The surface covered by this binder was a helical patch on a bacterial ATP-binding protein, where charged side chains surrounded a few aromatic ones. The binder was a 66-residue miniprotein that met the patch with two helices and the long loop between them.

Target sequence: MPKVIMTCGRICSGKSTYALKLREELGAVILSVDELMLDILGGDIGDMHDEYVRRTEAYLYKKSAEMIAAGTDVILDWGFWTRQERDFAREFYRSRGIACEFHYITVDDEEWERRVKKRNTEVAAGRSDAYFIDEGLAAKFRGIFEEPEDGEMDLVIK

Starting binder sequence: GLSPFEQVKDRGYPFDASINPDALTPDDVRLIAQQFVVVNEDGEPLTDEEIEELAAEMVEYAREQQ

Computed backbone of the complex, before any changes:
């Protein structure tokens, strides 16, 4: 039976690399908010960003259900940083009789800080198209990620 | 303004044929309202009574999509 797999993890946790590996193993389709918004809307959309993230997520939730009905495994590759977002996703699929699971890609605080610094070095050197994470943004990312509670995740990747 | 139900529709909650209307409990509708930033006429989060009303409207609409 096809299922939806949702990846959860901090920025710089390796979540997208894991999703690519899982796609190859399962023959799944990855649905990505960032990819869709960049391809459709381009870069800077100003004050409309949060609204279009919500609209894009809603559209992709709908498409995931259609893909499941067509027999295709689906991987959702976007934030899932808060408990509220994760609870909404589980209830969305439960209300439709769709099997789903969360895979949590973990990184401890020291390793996370090291990866953020490495990312910034590569961005500053012109070796990466990713955005630079200054101290203000790093503090925001530490604050908005709600670490999963014991038993909340279906699989934990170290 | 838009009513809470009109906000849910306007902000793109997918009312498609796959939904089980009986699964739209007030608890589920509270999660939907939070996800889609649905507010009352005062611009505040919905009260328990407003959630019950929204749930009734969503259930009715979902059944019509059958």
């Amino acid at each position: 039976m096809p299922k939806v797999i949702m990846t959860c993890g901090r920025i710089c946790s390796g979540k997208s690399t894991y999703a690519l590996k899982l796609r190859e193993e399962l023959g799944a389709v990855i649905l990505s908010v960032d990819e869709l918004m960049l391809d459709i809307l381009g870069g800077d959309i100003g004050d409309m960003h949060d609204e279009y993230v919500r609209r894009t997520e809603a559209y992709l939730y709908k498409k995931s259900a259609e893909m499941i009905a067509a027999g295709t495994d689906v991987i959702l590759d976007w934030g899932f940083w808060t408990r509220q977002e994760r609870d909404f996703a589980r209830e969305f699929y439960r209300s439709r009789g769709i099997a789903c699971e969360f895979h949590y890609i973990t990184v401890d605080d020291e390793e996370w800080e090291r990866r953020v610094k490495k990312r910034n070095t590569e961005v500053a050197a012109g070796r990466s198209d990713a955005y630079f994470i200054d101290e203000g943004l790093a503090a925001k990312f530490r604050g908005i990620f709600e670490e999963p509670e014991d038993g909340e995740m279906d699989l934990v990747i170290k | 303004g838009l009513s809470p139900f009109e906000q849910v529709k306007d902000r793109g909650y997918p009312f498609d044929a796959s939904i089980n209307p009986d699964a739209l409990t007030p608890d589920d509708v509270r999660l939907i309202a939070q996800q889609f930033v649905v507010v009352n006429e005062d611009g505040e989060p919905l009260t328990d009574e407003e959630i019950e009303e929204l749930a009734a409207e969503m259930v009715e609409y979902a059944r019509e999509q059958q």

All structures and outcomes here were computed, so they are plausible predictions that no experiment has checked. In each round, a script made substitutions in the baseline, meaning the best design so far. Every binder residue discussed is numbered 37 or lower, and every target residue 54 or higher.

In round one, Asp16Leu and Ala23Ser rendered the binder far less potent in the prediction. In the baseline's loop, Asp16 formed a salt bridge with the target's Arg96, and Ala23 rested against Ser95. Leucine cannot pair with a positive charge, which may have been costly. The variant had no reliable pose, however, so its new contacts were unknown.

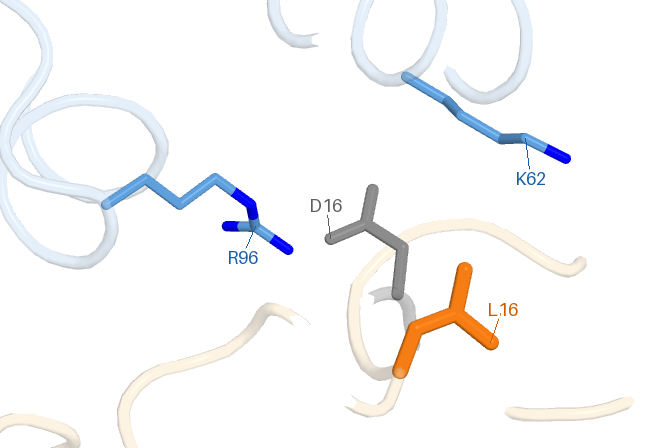
Asp16Leu laid onto the earlier pose near Lys62 and Arg96, with the old side chain gray, the new one orange and target residues blue. In every panel, a dashed line is a polar contact in that particular model; the text counts only contacts that most of the models share.

Tyr13Trp and Ser18Ala, placed in the same baseline, shifted predicted binding sharply for the worse. Both positions lay in the loop, where Tyr13 had leaned on the target's Phe88 and Ser18 had hydrogen-bonded to Arg96. Tryptophan needs more room than tyrosine, and alanine has no hydroxyl. With no dependable model of the complex, neither could be singled out.

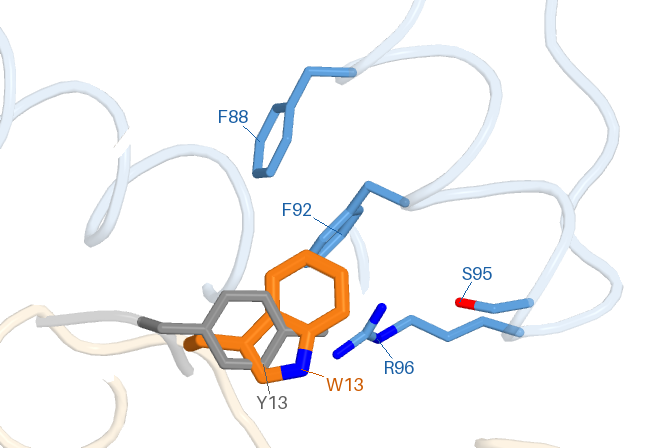
Tyr13Trp with the target's Phe88, Phe92, Ser95 and Arg96.

Modelled binding deteriorated after Ile32Leu and Gln34Arg, both in the second helix. Ile32 had touched the target's Phe88, and Gln34 had lain against Gln84. One substitution moved a hydrophobic branch and the other added length and positive charge, but the variant's placement was too uncertain to show what either did.

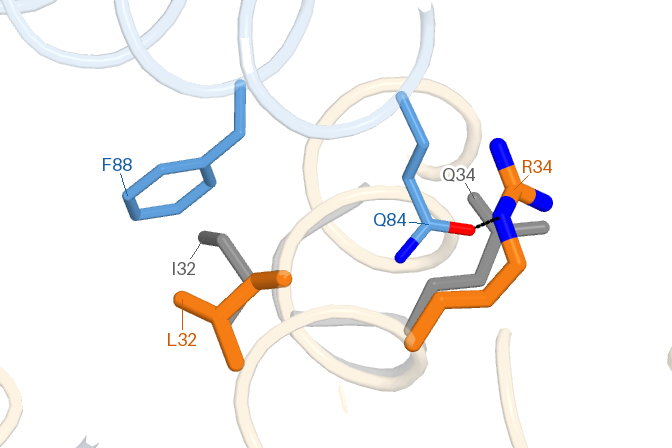
Gln34Arg and Ile32Leu with the target's Gln84 and Phe88.

Round four brought Asp16Tyr and Val37Ala, which were predicted to make the binder bind much worse. Tyrosine removed the charge that had paired with the target's Arg96, while alanine shortened a side chain that had met Arg54 just beyond the second helix. No trustworthy pose emerged, though a second large loss involving Asp16 cast suspicion on the missing salt bridge.

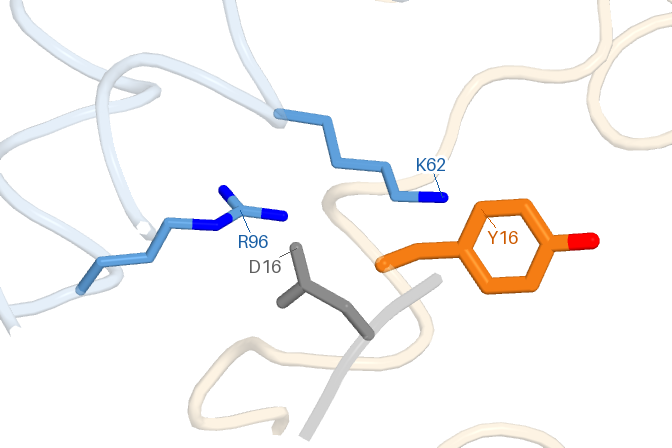
Asp16Tyr laid onto the earlier pose, with the target's Lys62 and Arg96.

The predicted affinity of the Ala23Glu and Leu31Met variant came out behind the baseline. Ala23 had sat against the target's Ser95, and Leu31, in the second helix, against Asp87 and Glu91. An added acid or a more flexible hydrophobic chain might have unsettled this region, but the model could not position the variant well enough to tell.

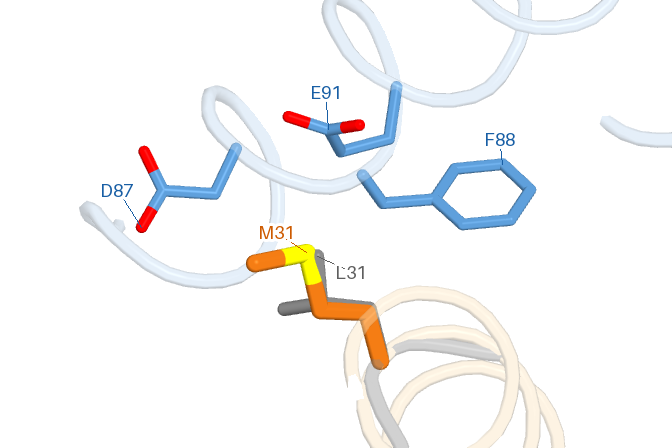
Leu31Met with the target's Asp87, Phe88 and Glu91.

For Arg11Gln and Pro14Leu, the predicted outcome was a large loss of affinity. Arg11, in the first helix, had only grazed the target's Arg55. Pro14 had done much more, nestling against Lys62 and Phe92 while its backbone hydrogen-bonded to Arg96. Proline restricts a loop's shape, so its removal was the likelier cause, although the variant's pose was unresolved.

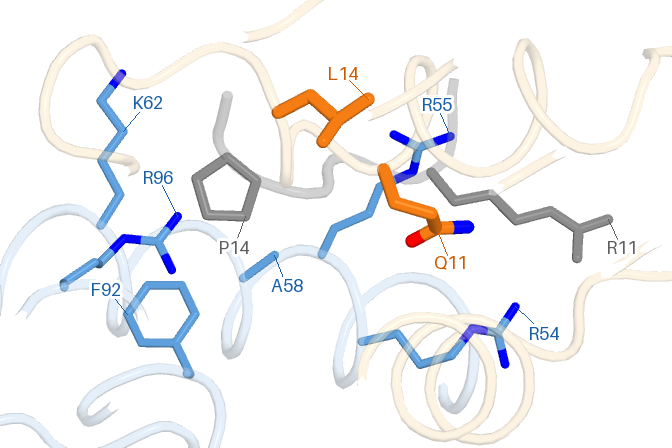
Pro14Leu and Arg11Gln laid onto the earlier pose, with the target's Arg54, Arg55, Ala58, Lys62, Phe92 and Arg96.

In round seven, Ser18Asp and Leu31Asn left the binder much less potent, according to the model. Aspartate might in principle have replaced serine's hydrogen bond to the target's Arg96, while asparagine put a short polar group where leucine had packed against Asp87 and Glu91. Without a credible pose, the two effects could not be separated.

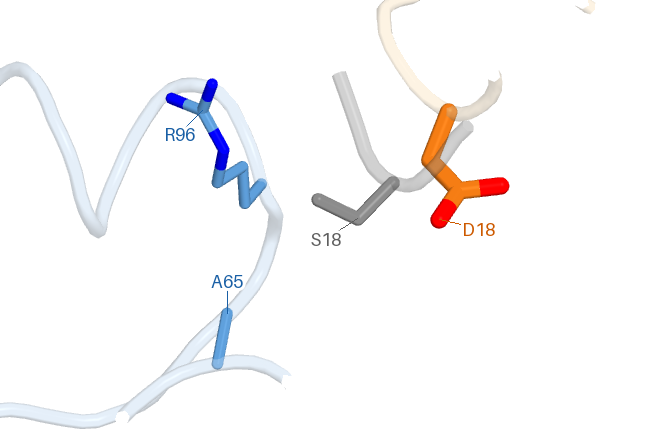
Ser18Asp laid onto the earlier pose, with the target's Ala65 and Arg96.

Asp16Gln and Asp28Asn shifted computed binding in a strongly unfavorable direction, again without a reliable pose. Each exchanged an acid for a neutral amide. Asp28, in the second helix, had been in a mixed setting, salt-bridged to the target's Arg94 but close to the like charge of Glu91. Asp16 had now been replaced in three variants, all with large losses, though never on its own.

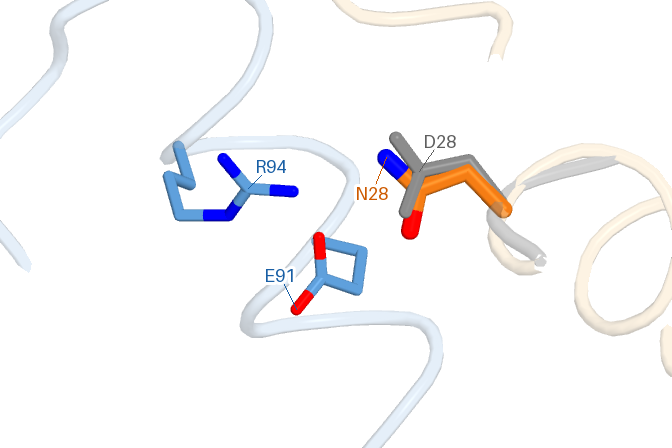
Asp28Asn laid onto the earlier pose, with the target's Glu91 and Arg94.

Predicted binding improved after Gln35Lys and Val37Lys. At position 35 in the second helix, a hydrogen bond to the target's Glu57 became a salt bridge, and lysine's long hydrocarbon stem kept the contact with Phe88. Lys37 only brushed Arg54, where valine had packed, and the binder's Gln34 gained a hydrogen bond to Gln84. The new charge pair seemed the best explanation, and both lysines entered the baseline.

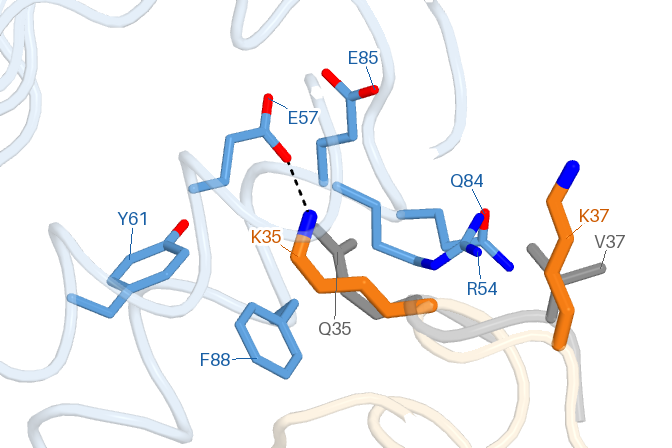
Gln35Lys and Val37Lys with the target's Arg54, Glu57, Tyr61, Gln84, Glu85 and Phe88.

Asp10Gln and Tyr13His were expected to make this new baseline bind far worse. Asp10, in the first helix, had made only faint contact with the target's Arg55, whereas Tyr13 now hydrogen-bonded to Arg96. Histidine has less reach than tyrosine, and the earlier tryptophan variant had also fared badly, suggesting a particular fit here. This variant, too, could not be placed with confidence.

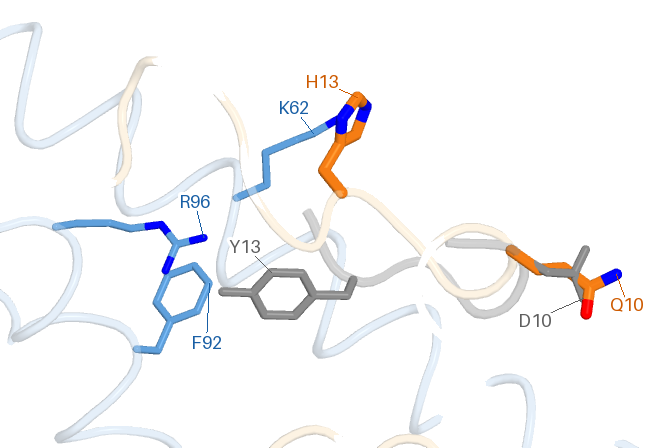
Tyr13His and Asp10Gln laid onto the earlier pose, with the target's Lys62, Phe92 and Arg96.

In round eleven, the Asp28Ser and Lys37Ile variant came out ahead in predicted affinity. Serine gave up the salt bridge to the target's Arg94, but replaced the like-charge encounter with Glu91 with a hydrogen bond. Isoleucine restored packing against Arg54 and removed a positive charge near it. Either change could have helped, even though the binder's Leu31 lost contact with Phe88. Both were carried forward.

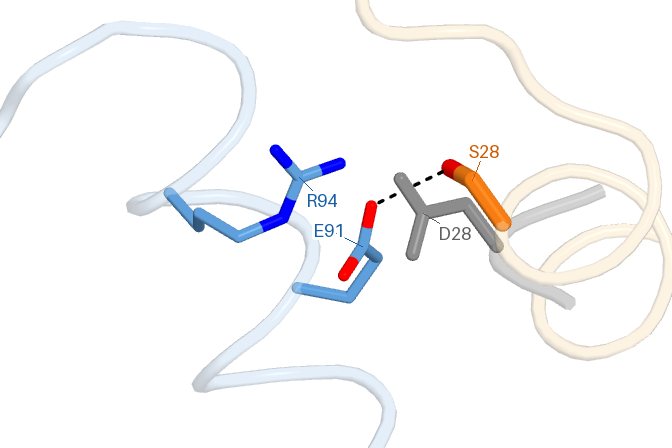
Asp28Ser with the target's Glu91 and Arg94.

For Ile19Ser and Ile37Gly, the prediction was a loss of affinity. In the loop, Ser19 hydrogen-bonded to the target's Arg96 where isoleucine had packed against it, and Gly37 no longer held on to Arg54. Backbone hydrogen bonds also disappeared, from the binder's Asn20 to Ser95 and from Ala23 to Arg94. The new polar contact apparently could not repay the lost packing and backbone pairing.

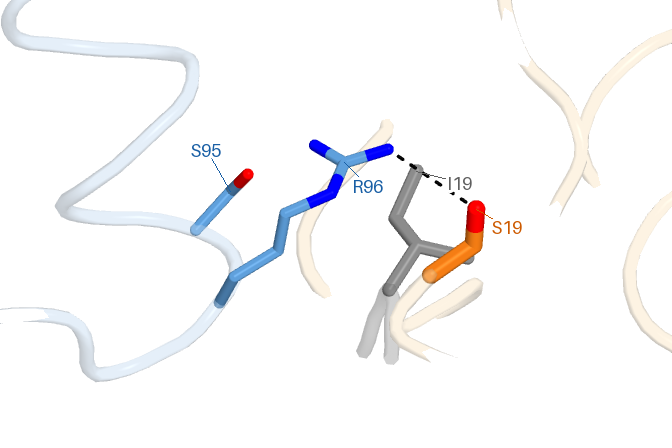
Ile19Ser with the target's Ser95 and Arg96.

Gln34Ala and Ile37Leu left the binder about equally potent in the model. Gln34 was by now only skimming the target's Gln84, and alanine did the same. Leucine touched Arg54 more lightly than isoleucine had. Both positions seemed to have some latitude, and the baseline stayed as it was.

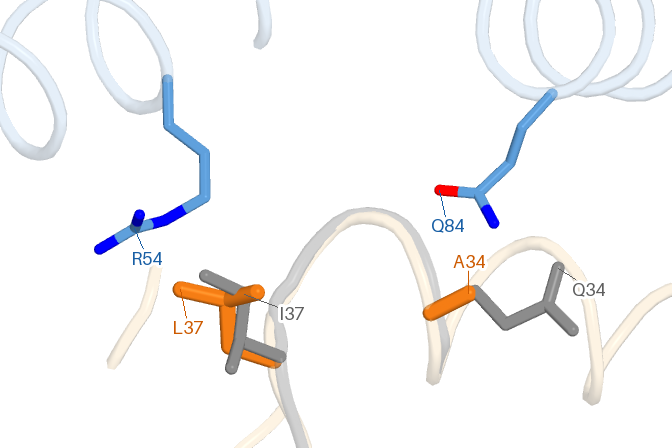
Gln34Ala and Ile37Leu with the target's Arg54 and Gln84.

Lys35Phe and Phe36Met, at the end of the second helix, shifted predicted binding unfavorably. Phe35 lay against the target's Glu85 and Phe88 but could not keep the salt bridge to Glu57. Met36 made no lasting contact where phenylalanine had packed against Ala58 and Phe88. The binder's Ile32 gained packing on Phe88, while Asp10 lost a backbone hydrogen bond to Arg55. A ring at position 35 seemingly did not make up for the lost charge pair and the lost ring next door.

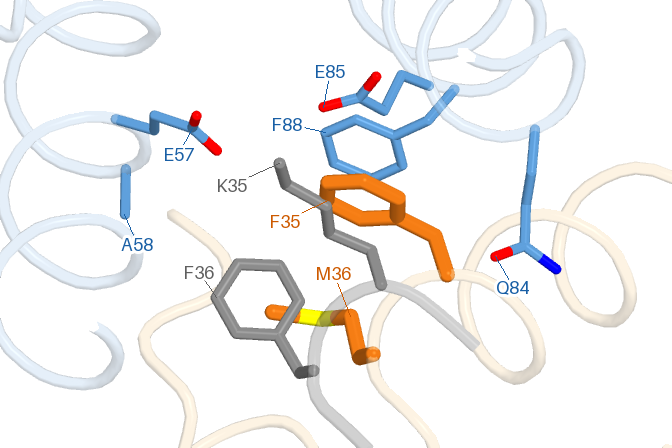
Lys35Phe and Phe36Met with the target's Glu57, Ala58, Gln84, Glu85 and Phe88.

Computed binding deteriorated after Ser18Thr and Ile37Asp. Threonine kept the hydrogen bond to the target's Arg96 but lost serine's packing against it, and aspartate traded packing on Arg54 for a salt bridge. The contacts did not clearly explain the decline. Exposed charge pairs can be worth little, since both partners must give up water to form them.

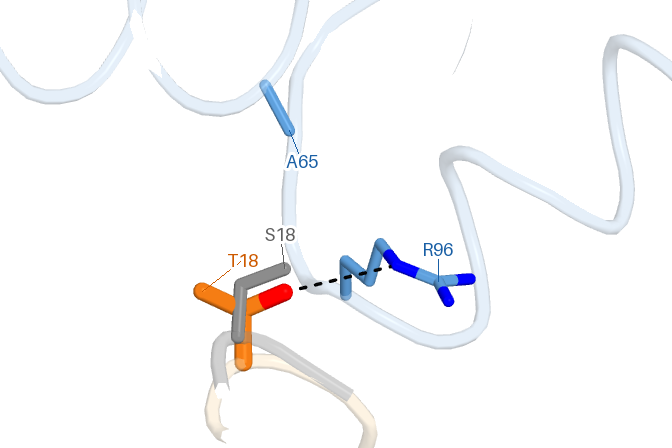
Ser18Thr with the target's Ala65 and Arg96.

In round sixteen, Phe5Leu and Ser18Glu were predicted to make the binder bind better. Position 5, in the first helix, had no persistent target contact with either side chain. Glu18 lost serine's hydrogen bond but lay against the target's Arg96 and reached Ala65. No salt bridge appeared, so its length may have mattered, which would fit the poorer variants with shorter residues here. An indirect effect of Leu5 remained possible, and both substitutions joined the baseline.

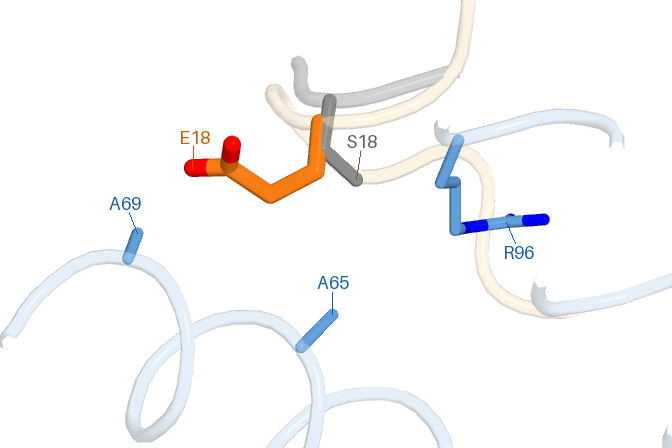
Ser18Glu with the target's Ala65, Ala69 and Arg96.

The Ala23Gln and Ile32Val variant came out about even in predicted affinity. Gln23 kept alanine's backbone hydrogen bond to the target's Arg94 and its packing on Ser95, and added a side-chain hydrogen bond to Arg94. Val32, like isoleucine, scarcely reached Phe88. The binder's Leu31 regained contact with Phe88, but Ser28 lost its hydrogen bond to Glu91. Gains and losses may have cancelled, and the baseline was kept.

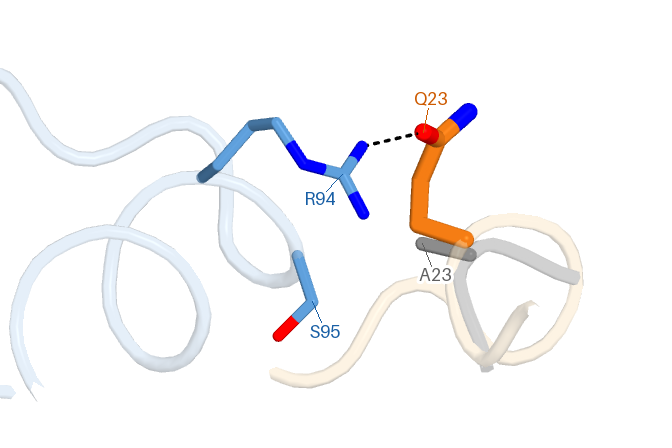
Ala23Gln with the target's Arg94 and Ser95.

The best design overall was therefore the one from round sixteen, which differed from the start by Phe5Leu, Ser18Glu, Asp28Ser, Gln35Lys and Val37Ile. Its predicted binding was far better than the starting design's, and its interface was modelled with confidence.

Final binder sequence: GLSPLEQVKDRGYPFDAEINPDALTPDSVRLIAQKFIVVNEDGEPLTDEEIEELAAEMVEYAREQQ

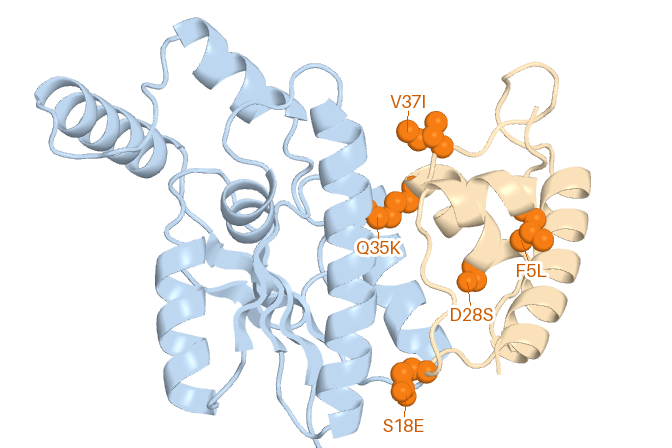
The final complex, with the target pale blue, the binder pale orange and the side chains that differ from the start as orange spheres.

Because substitutions always came in pairs, what this target wanted at any one position remained an inference. Above all, the predictions favored a loop fitted around the target's Arg96. The binder supplied an acid at position 16 for a salt bridge, tyrosine at 13 for a hydrogen bond and packing on Phe88 and Phe92, and proline at 14 against Lys62 and Phe92. Long Glu18 and hydrophobic Ile19 added packing on Arg96, while the backbones of Asn20 and Ala23 bonded to Ser95 and Arg94.

Along the second helix, the predictions favored a small hydroxyl at binder position 28 facing the target's Glu91, and leucine at 31 against Asp87 and Glu91. They also favored lysine at 35, which in the final model paired with Glu57 and Glu85 while lying on Phe88, and phenylalanine at 36 against Arg54, Ala58 and Phe88. Binder positions 23, 32 and 34 accepted some substitutions, and isoleucine or leucine served at 37, though it was not a firm contact in the final model.

The changes to avoid, on these predictions, were neutralizing the binder's Asp16, replacing Tyr13 or Pro14, and giving up hydrophobic packing at positions 19, 31 or 36. An extra hydrogen bond or salt bridge was no guarantee of better predicted binding, particularly when it came at the expense of packing.